# Mutating a nanobody against a putative quinol monooxygenase

The target was a putative quinol monooxygenase from an unclassified Pseudomonas.

Target sequence: MSNAVHLLATLHAHPGHGPTLEAALRQLVPASRAEAGCLQYELHQDRDTPERFYMLEIWRSAAALEHHRQTEHFLRFGREHGHLLANFKLTYHTPLA

Starting nanobody, numbered sequentially like the target: QVQLVESGGGSVQAGGSLRLSCAASGSIDSLYAIGWYRQAPGKQRELVAAIKPFDFTEYADFVKGRFTISRDNAKNTVYLQMNSLKPEDTAVYYCKAIRSDPDDPSKKYDYWGQGTQVTVSS

Predicted structure:
């Protein structure tokens, strides 16, 4: 628990590309959840802005997160779908409750 | 606010290699983009290479095959490996970071380093 990494990825598609980005993110979810170091990987859509998505992530350790970033499913997403992103933000946070 | 410090510039003969480094004051994995621009005397700054989310890399047409951009997230550092250098590569090389506003996808904020000189002699 003290070594776990909690982060929120905020991803915003270019106008009109929300459904395409959602489909790509949906494919990323099961592969990411299959990683031994993945404790949480949940895809959410903003209630008011349909092109905005969130990935709520918990990784067992910083090393597990770094391994995730070297996986083929992660890198393939970047190559095939990175152009869909108009905006991207990672927010690291501490669970308080 | 992102502070960027470049290093690794210098003088080399044509055909030589240099490795530029850009140390960031904070996490680089949360940036919209981080990369390198260059400016030769009397010319405008031009993109050389950038890393975008999910390690998507972009290269200017004139440098593909000779330069490689990479990053080390643990050190908050981005590198430009420059091989097969030519005199026309002589320029000040600047590190650039782009932070995006999570609430407004049209708002992006640029941060620049002070630059490092690269000189390639024939």
């Amino acid at each position: 628990m003290s070594n776990a990494v909690h982060l929120l990825a905020t991803l915003h598609a270019h106008p009109g590309h929300g459904p395409t980005l959602e489909a790509a993110l949906r494919q990323l979810v099961p592969a990411s959840r299959a990683e031994a170091g993945c404790l949480q990987y949940e895809l959410h859509q903003d209630r008011d802005t349909p092109e905005r998505f969130y990935m709520l992530e918990i990784w067992r350790s910083a090393a597990a997160l770094e391994h995730h970033r070297q996986t083929e499913h992660f890198l393939r997403f970047g190559r095939e779908h990175g152009h869909l992103l108009a905006n991207f933000k990672l927010t690291y946070h501490t669970p308080l409750a | 606010q992102v502070q960027l410090v470049e290093s690794g510039g210098g003088s080399v003969q044509a055909g030589g290699s240099l490795r530029l480094s850009c140390a960031a004051s904070g996490s680089i994995d949360s940036l919209y983009a981080i990369g390198w621009y260059r400016q030769a005397p009397g010319k405008q700054r031009e993109l050389v290479a950038a890393i975008k989310p999910f390690d998507f890399t972009e290269y200017a047409d004139f440098v593909k095959g000779r330069f490689t951009i990479s990053r080390d997230n643990a050190k908050n550092t981005v590198y430009l490996q420059m091989n097969s250098l030519k005199p026309e590569d002589t320029a000040v090389y600047y590190c650039k970071a782009i932070r995006s506003d999570p609430d407004d996808p049209s708002k992006k904020y640029d941060y620049w380093g002070q630059g490092t000189q690269v000189t390639v002699s024939s």

All structures and effects on binding described here were computed, and none was measured.

## CDR2 and the target's helices

The first candidate carried F56R, in the nanobody's CDR2, where F56 had rested against the target's helical G78. The predicted verdict was improved binding. R56 kept that contact, reached the target's G82 and hydrogen-bonded to its backbone, while the nanobody's framework N73 gained a hydrogen bond to the target's E66. A long side chain with a polar tip probably suited the exposed backbone better than a ring did. This candidate became the incumbent, the design to beat.

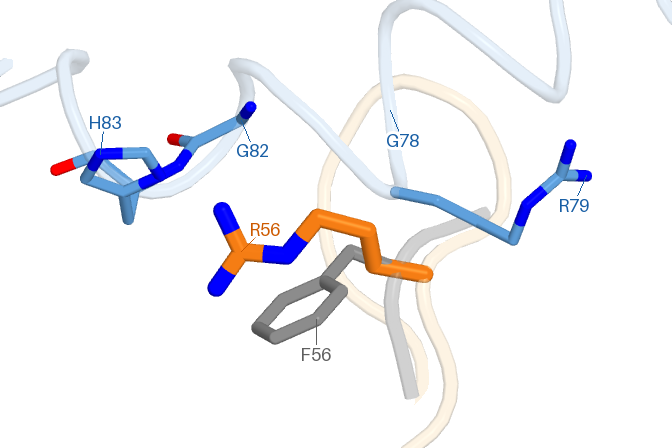
F56R beside target residues G78, R79, G82 and H83, with the old side chain in gray, the new one in orange and the target's residues in blue. These views use one predicted model apiece and draw its polar contacts as dashes; the text goes by what most predictions agree on, which may be fewer bonds.

Next came F54I, at a CDR2 residue nestled among the target's L11, F74, F77, G78, L85 and F88. With this mutation applied, binding was predicted to weaken greatly. I54 retained most of those neighbors but lost L11, and the new bond to E66 disappeared. Isoleucine is hydrophobic too, but it was probably too short to fill this pocket as the flat ring had. The incumbent stayed.

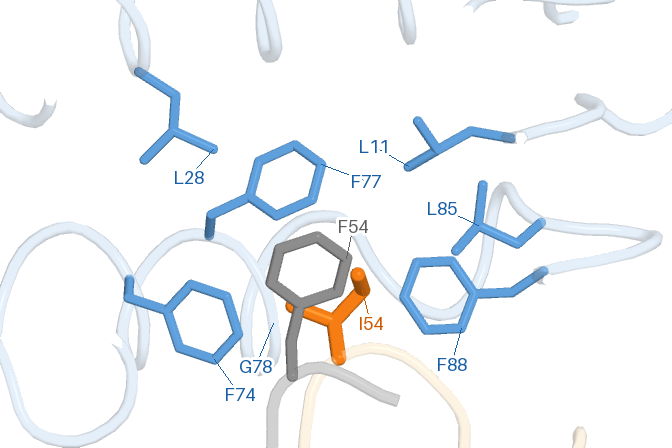
F54I among target residues L11, L28, F74, F77, G78, L85 and F88.

## CDR3, CDR1 and the target's strands

S100G removed a CDR3 side chain that had lain against the target's N87; the serine had hydrogen-bonded to that residue and to the backbone of F88. In the model, the mutation seemed to help binding a great deal. G100 itself only grazed the target, but the nanobody's S30 gained a backbone-to-backbone hydrogen bond with the target's L90, its R99 packed against K89, and its K107 backbone bonded to N87. Glycine's small size and flexibility may have let the loops settle along the strand, repaying the lost bonds. S100G joined the incumbent.

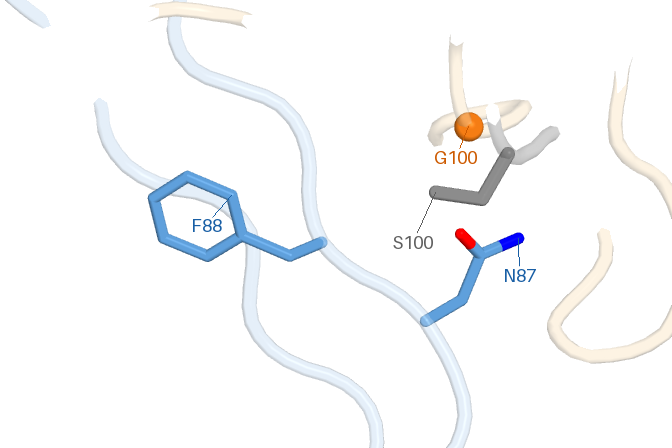
S100G next to target residues N87 and F88.

The next candidate combined S30N and Y32H in CDR1 with D103E in CDR3. S30 had packed against and backbone-bonded to the target's L90, Y32 had touched N87, and the D103 backbone had bonded to R52. Should the nanobody carry all three, its affinity was expected to fall steeply. Each new residue kept its partner, but N30 lacked the backbone bond, and the nanobody's D29 lost contact with L90. A shift of CDR1 on the strand was a plausible cause, though no one mutation could be blamed. None was kept.

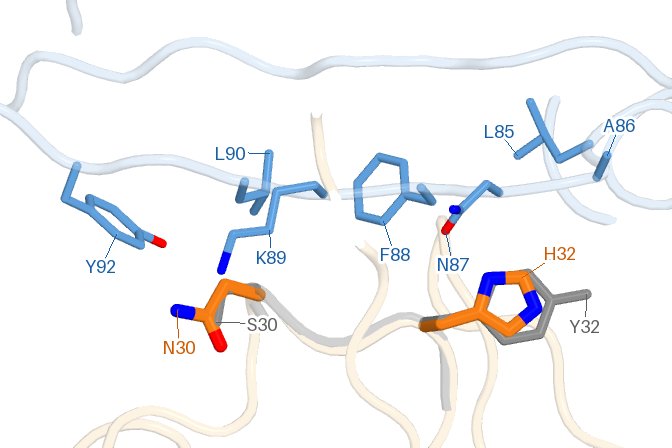
Y32H and S30N along target residues L85 to L90 and Y92.

D103A, K107H and K108M were tried together in CDR3. The backbones of D103 and K107 had bonded to the target's R52 and N87, respectively, while K108 had packed against N87 and bonded to the A86 backbone. These mutations were predicted to disfavor binding strongly. A103 had no stable contact, H107 only brushed N87, and M108 kept the packing without the bond, as methionine has no side-chain donor. The nanobody's D104 also lost its backbone bond to N87. The loop's polar network had apparently unraveled, and the incumbent stood.

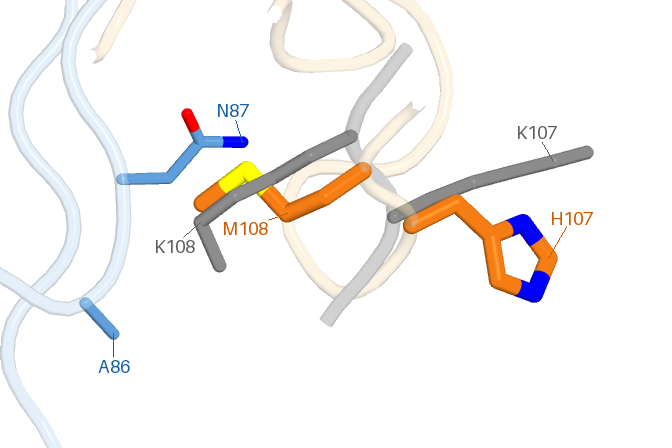
K108M and K107H near target residues A86 and N87.

## Across all three loops

Another candidate carried Y32L, F54W and P102N. Y32 had touched the target's N87, F54 had filled the pocket, now including L28, and P102 had packed against K89 with its backbone bonded to H12. Computed against the incumbent, the outcome was strongly negative for binding. L32 still touched N87, W54 traded L28 for F88, and N102 lost the H12 bond. The nanobody's D29 also lost its salt bridge to the target's R69 and its hydrogen bond to Y92. The larger ring may have shifted the nanobody, but its effect was not isolated. The set was dropped.

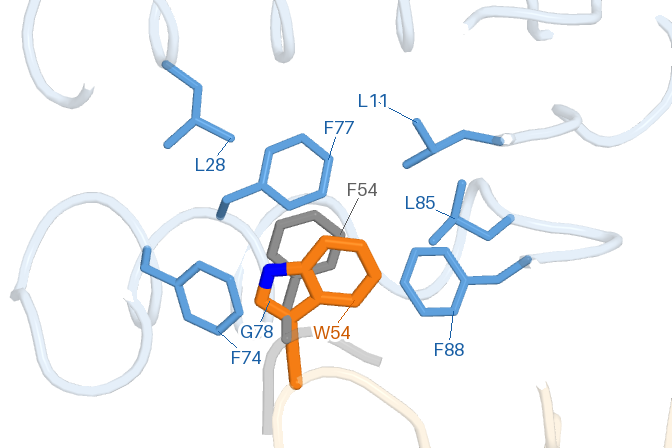
F54W among target residues L11, L28, F74, F77, G78, L85 and F88.

S27N in CDR1 came with I98V and P102R in CDR3. S27 had skimmed the target's Y92, I98 had made no lasting contact, and P102 had met K89 and H12. The computed verdict was improved binding. N27 packed against Y92, V98 stayed uninvolved, and R102 kept the H12 bond while packing against T10 instead of K89. The nanobody's D101 gained a backbone bond to H12, although S30 lost its own to L90. Longer side chains may have covered more of the target's sheet, but the credit could not be divided. All three entered the incumbent.

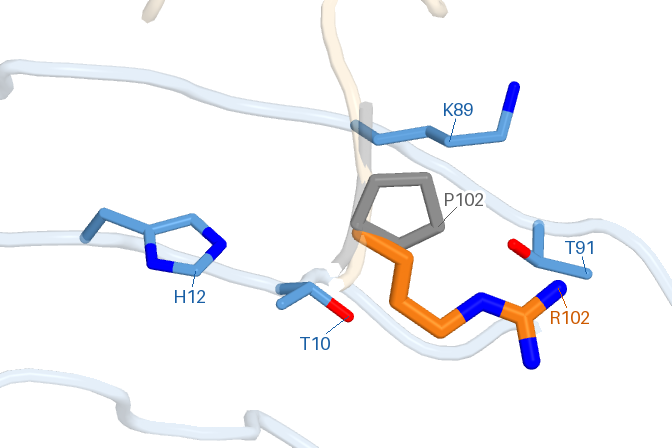
P102R with target residues T10, H12, K89 and T91.

S30I replaced a small CDR1 residue that had sat against the target's L90. Once it was applied, binding was expected to weaken sharply. I30 found no stable contact, and neighboring D29 lost its hold on the target's R69 and Y92. Although isoleucine might seem a natural partner for leucine, its branched bulk probably displaced the loop, in keeping with the earlier setback involving S30N. The serine was retained.

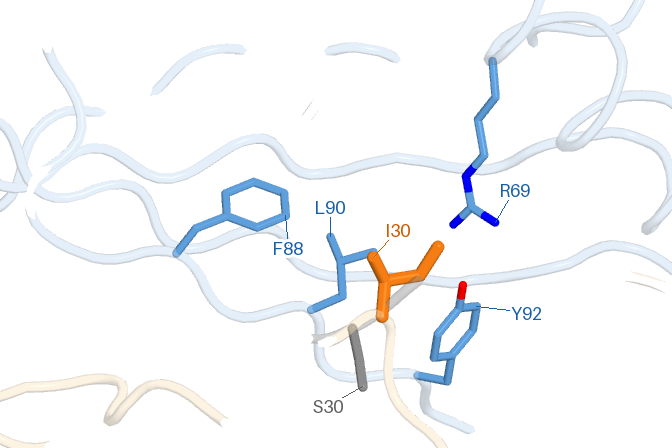
S30I with target residues R69, F88, L90 and Y92.

The next candidate paired D55Y in CDR2 with R99P and K108R in CDR3. D55 had touched the target's L75, R99 had sat near the like-charged K89, and K108 had engaged A86 and N87. In the prediction, the combination seemed to hurt binding badly. Y55 spread across R69, F74 and L75, but P99 and R108 made no steady contact, and the nanobody's D101 and R102 lost their bonds to H12. Proline may have distorted CDR3, outweighing any relief from charge repulsion, though the mutations were not separated. The incumbent remained.

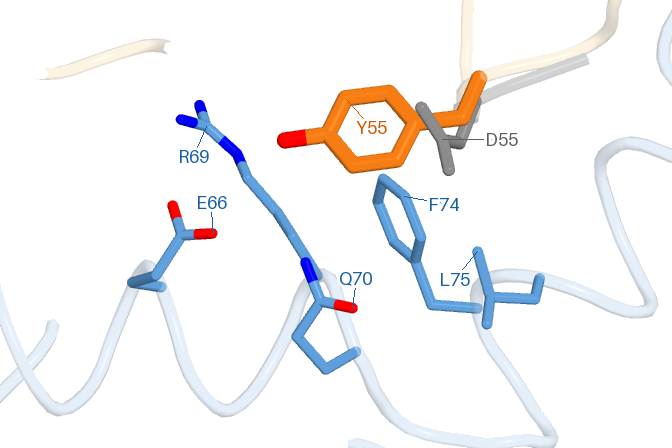
D55Y near target residues E66, R69, Q70, F74 and L75.

P105L altered a CDR3 residue that had packed against the target's H12 and backbone-bonded to N87. With the nanobody carrying it, predicted affinity fell. L105 preserved both contacts, but the nanobody's D101 lost its backbone bond to N87. Proline's rigidity may have helped to position the rest of the loop, and P105 was kept.

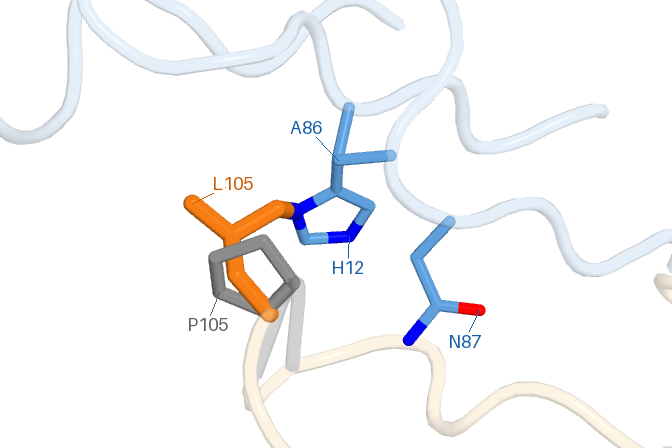
P105L beside target residues H12, A86 and N87.

## The hydrophobic pocket and its surroundings

F54N, D55N and K108T changed the residues that had occupied the target's pocket, touched L75 and bonded to A86, respectively. Together they were predicted to disfavor binding heavily. No reliable bound arrangement emerged, so new contacts could not be read. A small polar residue in the hydrophobic pocket was a likely contributor, given the F54I result, but the other mutations could also have mattered. The candidate was discarded.

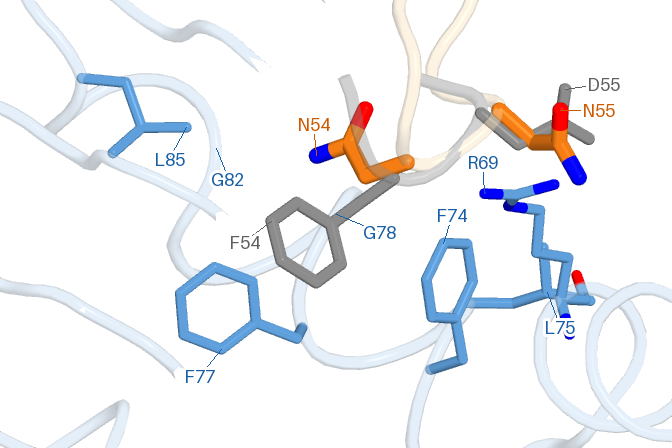
F54N and D55N, laid onto the earlier design's pose, with target residues R69, F74, L75, F77, G78, G82 and L85.

P53T changed the CDR2 proline that had leaned on the target's L85 and F88. Against the incumbent, the computed outcome was negative for binding. T53 touched only F88, while the nanobody's F54 lost L28 and its R56 lost H83. The proline had probably both supplied nonpolar surface and held its neighbors in place, and it stayed.

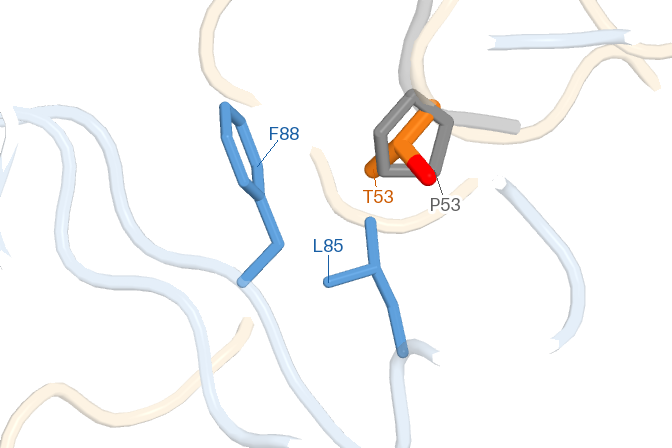
P53T next to target residues L85 and F88.

L31M replaced a CDR1 residue that had only grazed the target's F88. The predicted verdict was essentially unchanged binding. M31 was just as marginal, so exchanging similar hydrophobic side chains presumably offered little. The incumbent kept L31.

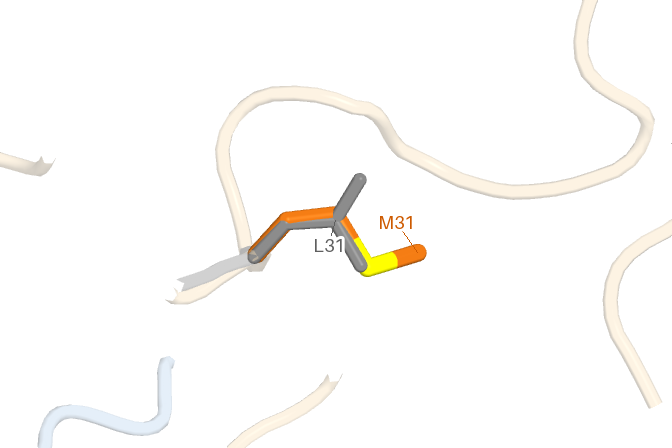
L31M, with no target residue close enough to be drawn.

D29F, P53L and P105G placed one mutation in each loop. D29 had engaged the target's R69, L90 and Y92, P53 had met L85 and F88, and P105 had met H12 and N87. With these applied, binding was modelled as much weaker. The nanobody adopted a different pose, with F29 scarcely reaching R69, L53 against R69, F74 and F88, and G105 without stable contact. Removing a salt bridge and two loop-stiffening prolines at once probably cost the original fit. None was carried forward.

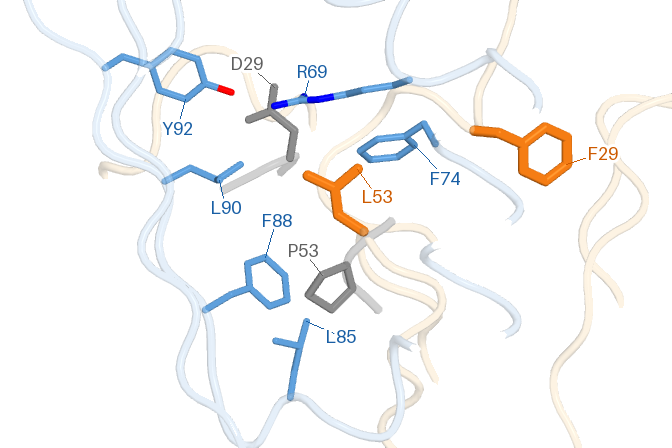
P53L and D29F with target residues R69, F74, L85, F88, L90 and Y92.

D55G removed the CDR2 side chain that had rested on the target's L75. In the model, it seemed to matter little for binding. G55 only brushed F74 and L75, suggesting that the aspartate's packing had contributed little. The incumbent was unchanged.

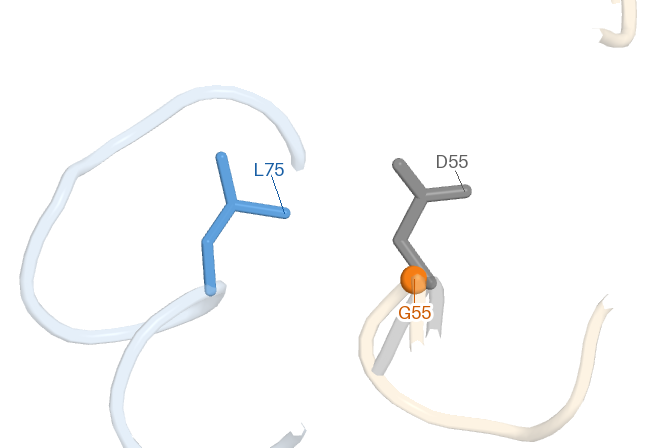
D55G near target residue L75.

D55T put a neutral, branched residue in place of the same aspartate beside the target's L75. With it, affinity was expected to hold about steady. T55 maintained the L75 contact. Together with D55G, this suggested that the position did not need a negative charge. The mutation was not adopted.

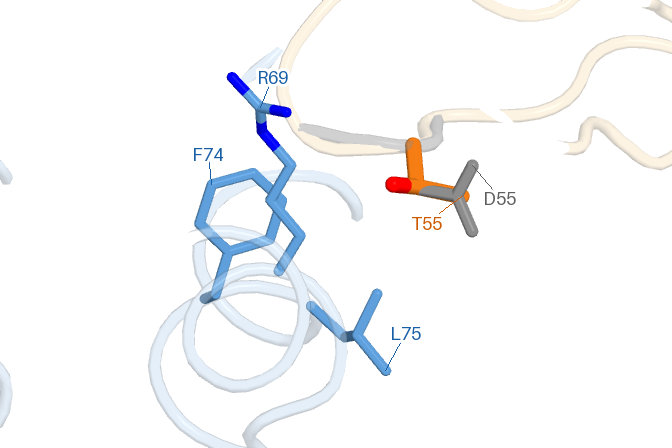
D55T with target residues R69, F74 and L75.

## CDR3 beside the target's N87

G100F put a large ring where glycine had lightly touched the target's N87, F88 and K89. It was predicted to disfavor binding strongly, and no dependable pose was found. Glycine had outperformed serine as well, suggesting that this position had little room or needed glycine's backbone freedom. G100 remained.

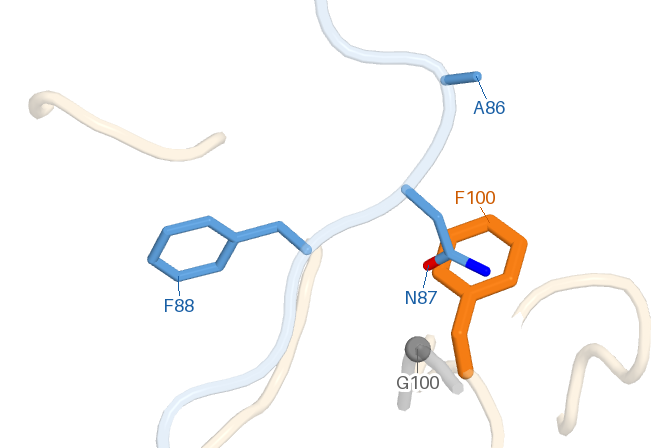
G100F, laid onto the earlier design's pose, beside target residues A86, N87 and F88.

## The interface as a whole

The best design carried S27N, F56R, I98V, S100G and P102R. It was predicted to bind far better than the starting nanobody, with a confidently modelled interface.

Final sequence: QVQLVESGGGSVQAGGSLRLSCAASGNIDSLYAIGWYRQAPGKQRELVAAIKPFDRTEYADFVKGRFTISRDNAKNTVYLQMNSLKPEDTAVYYCKAVRGDRDDPSKKYDYWGQGTQVTVSS

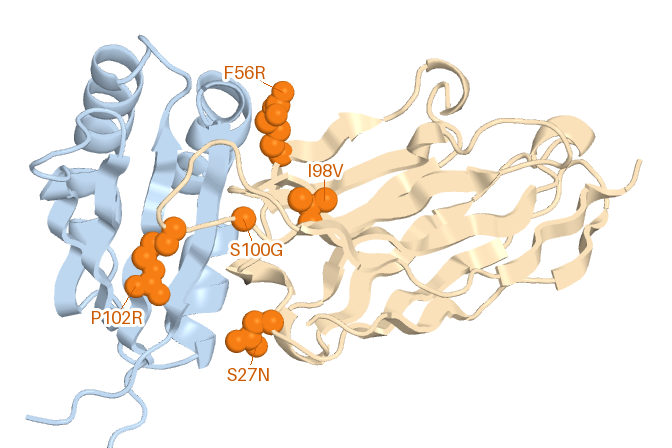
The whole final complex, with the target in pale blue, the nanobody in pale orange and the side chains that differ from the start as orange spheres.

In CDR2, the predictions favored phenylalanine at nanobody position 54 for the target's pocket of L11, L28, F74, F77 and L85, supported by proline at 53 and by arginine at 56 reaching along the helix. In CDR1, they favored a small serine at 30 beside aspartate at 29, which held the target's R69 and Y92. In CDR3, they favored glycine at 100 and proline at 105, in a loop whose backbone bonded to the target's H12, R52 and N87. N27, V98 and R102 were supported only as a group, and K108 was replaced only in combinations, all of which fared poorly.

Position 31 tolerated methionine, and position 55 tolerated glycine or threonine, without gain. The predictions argued against a smaller or polar residue at 54, bulk at 30 or 100, replacing the prolines at 53 and 105, and changes that loosened D29 or the CDR3 hydrogen bonds.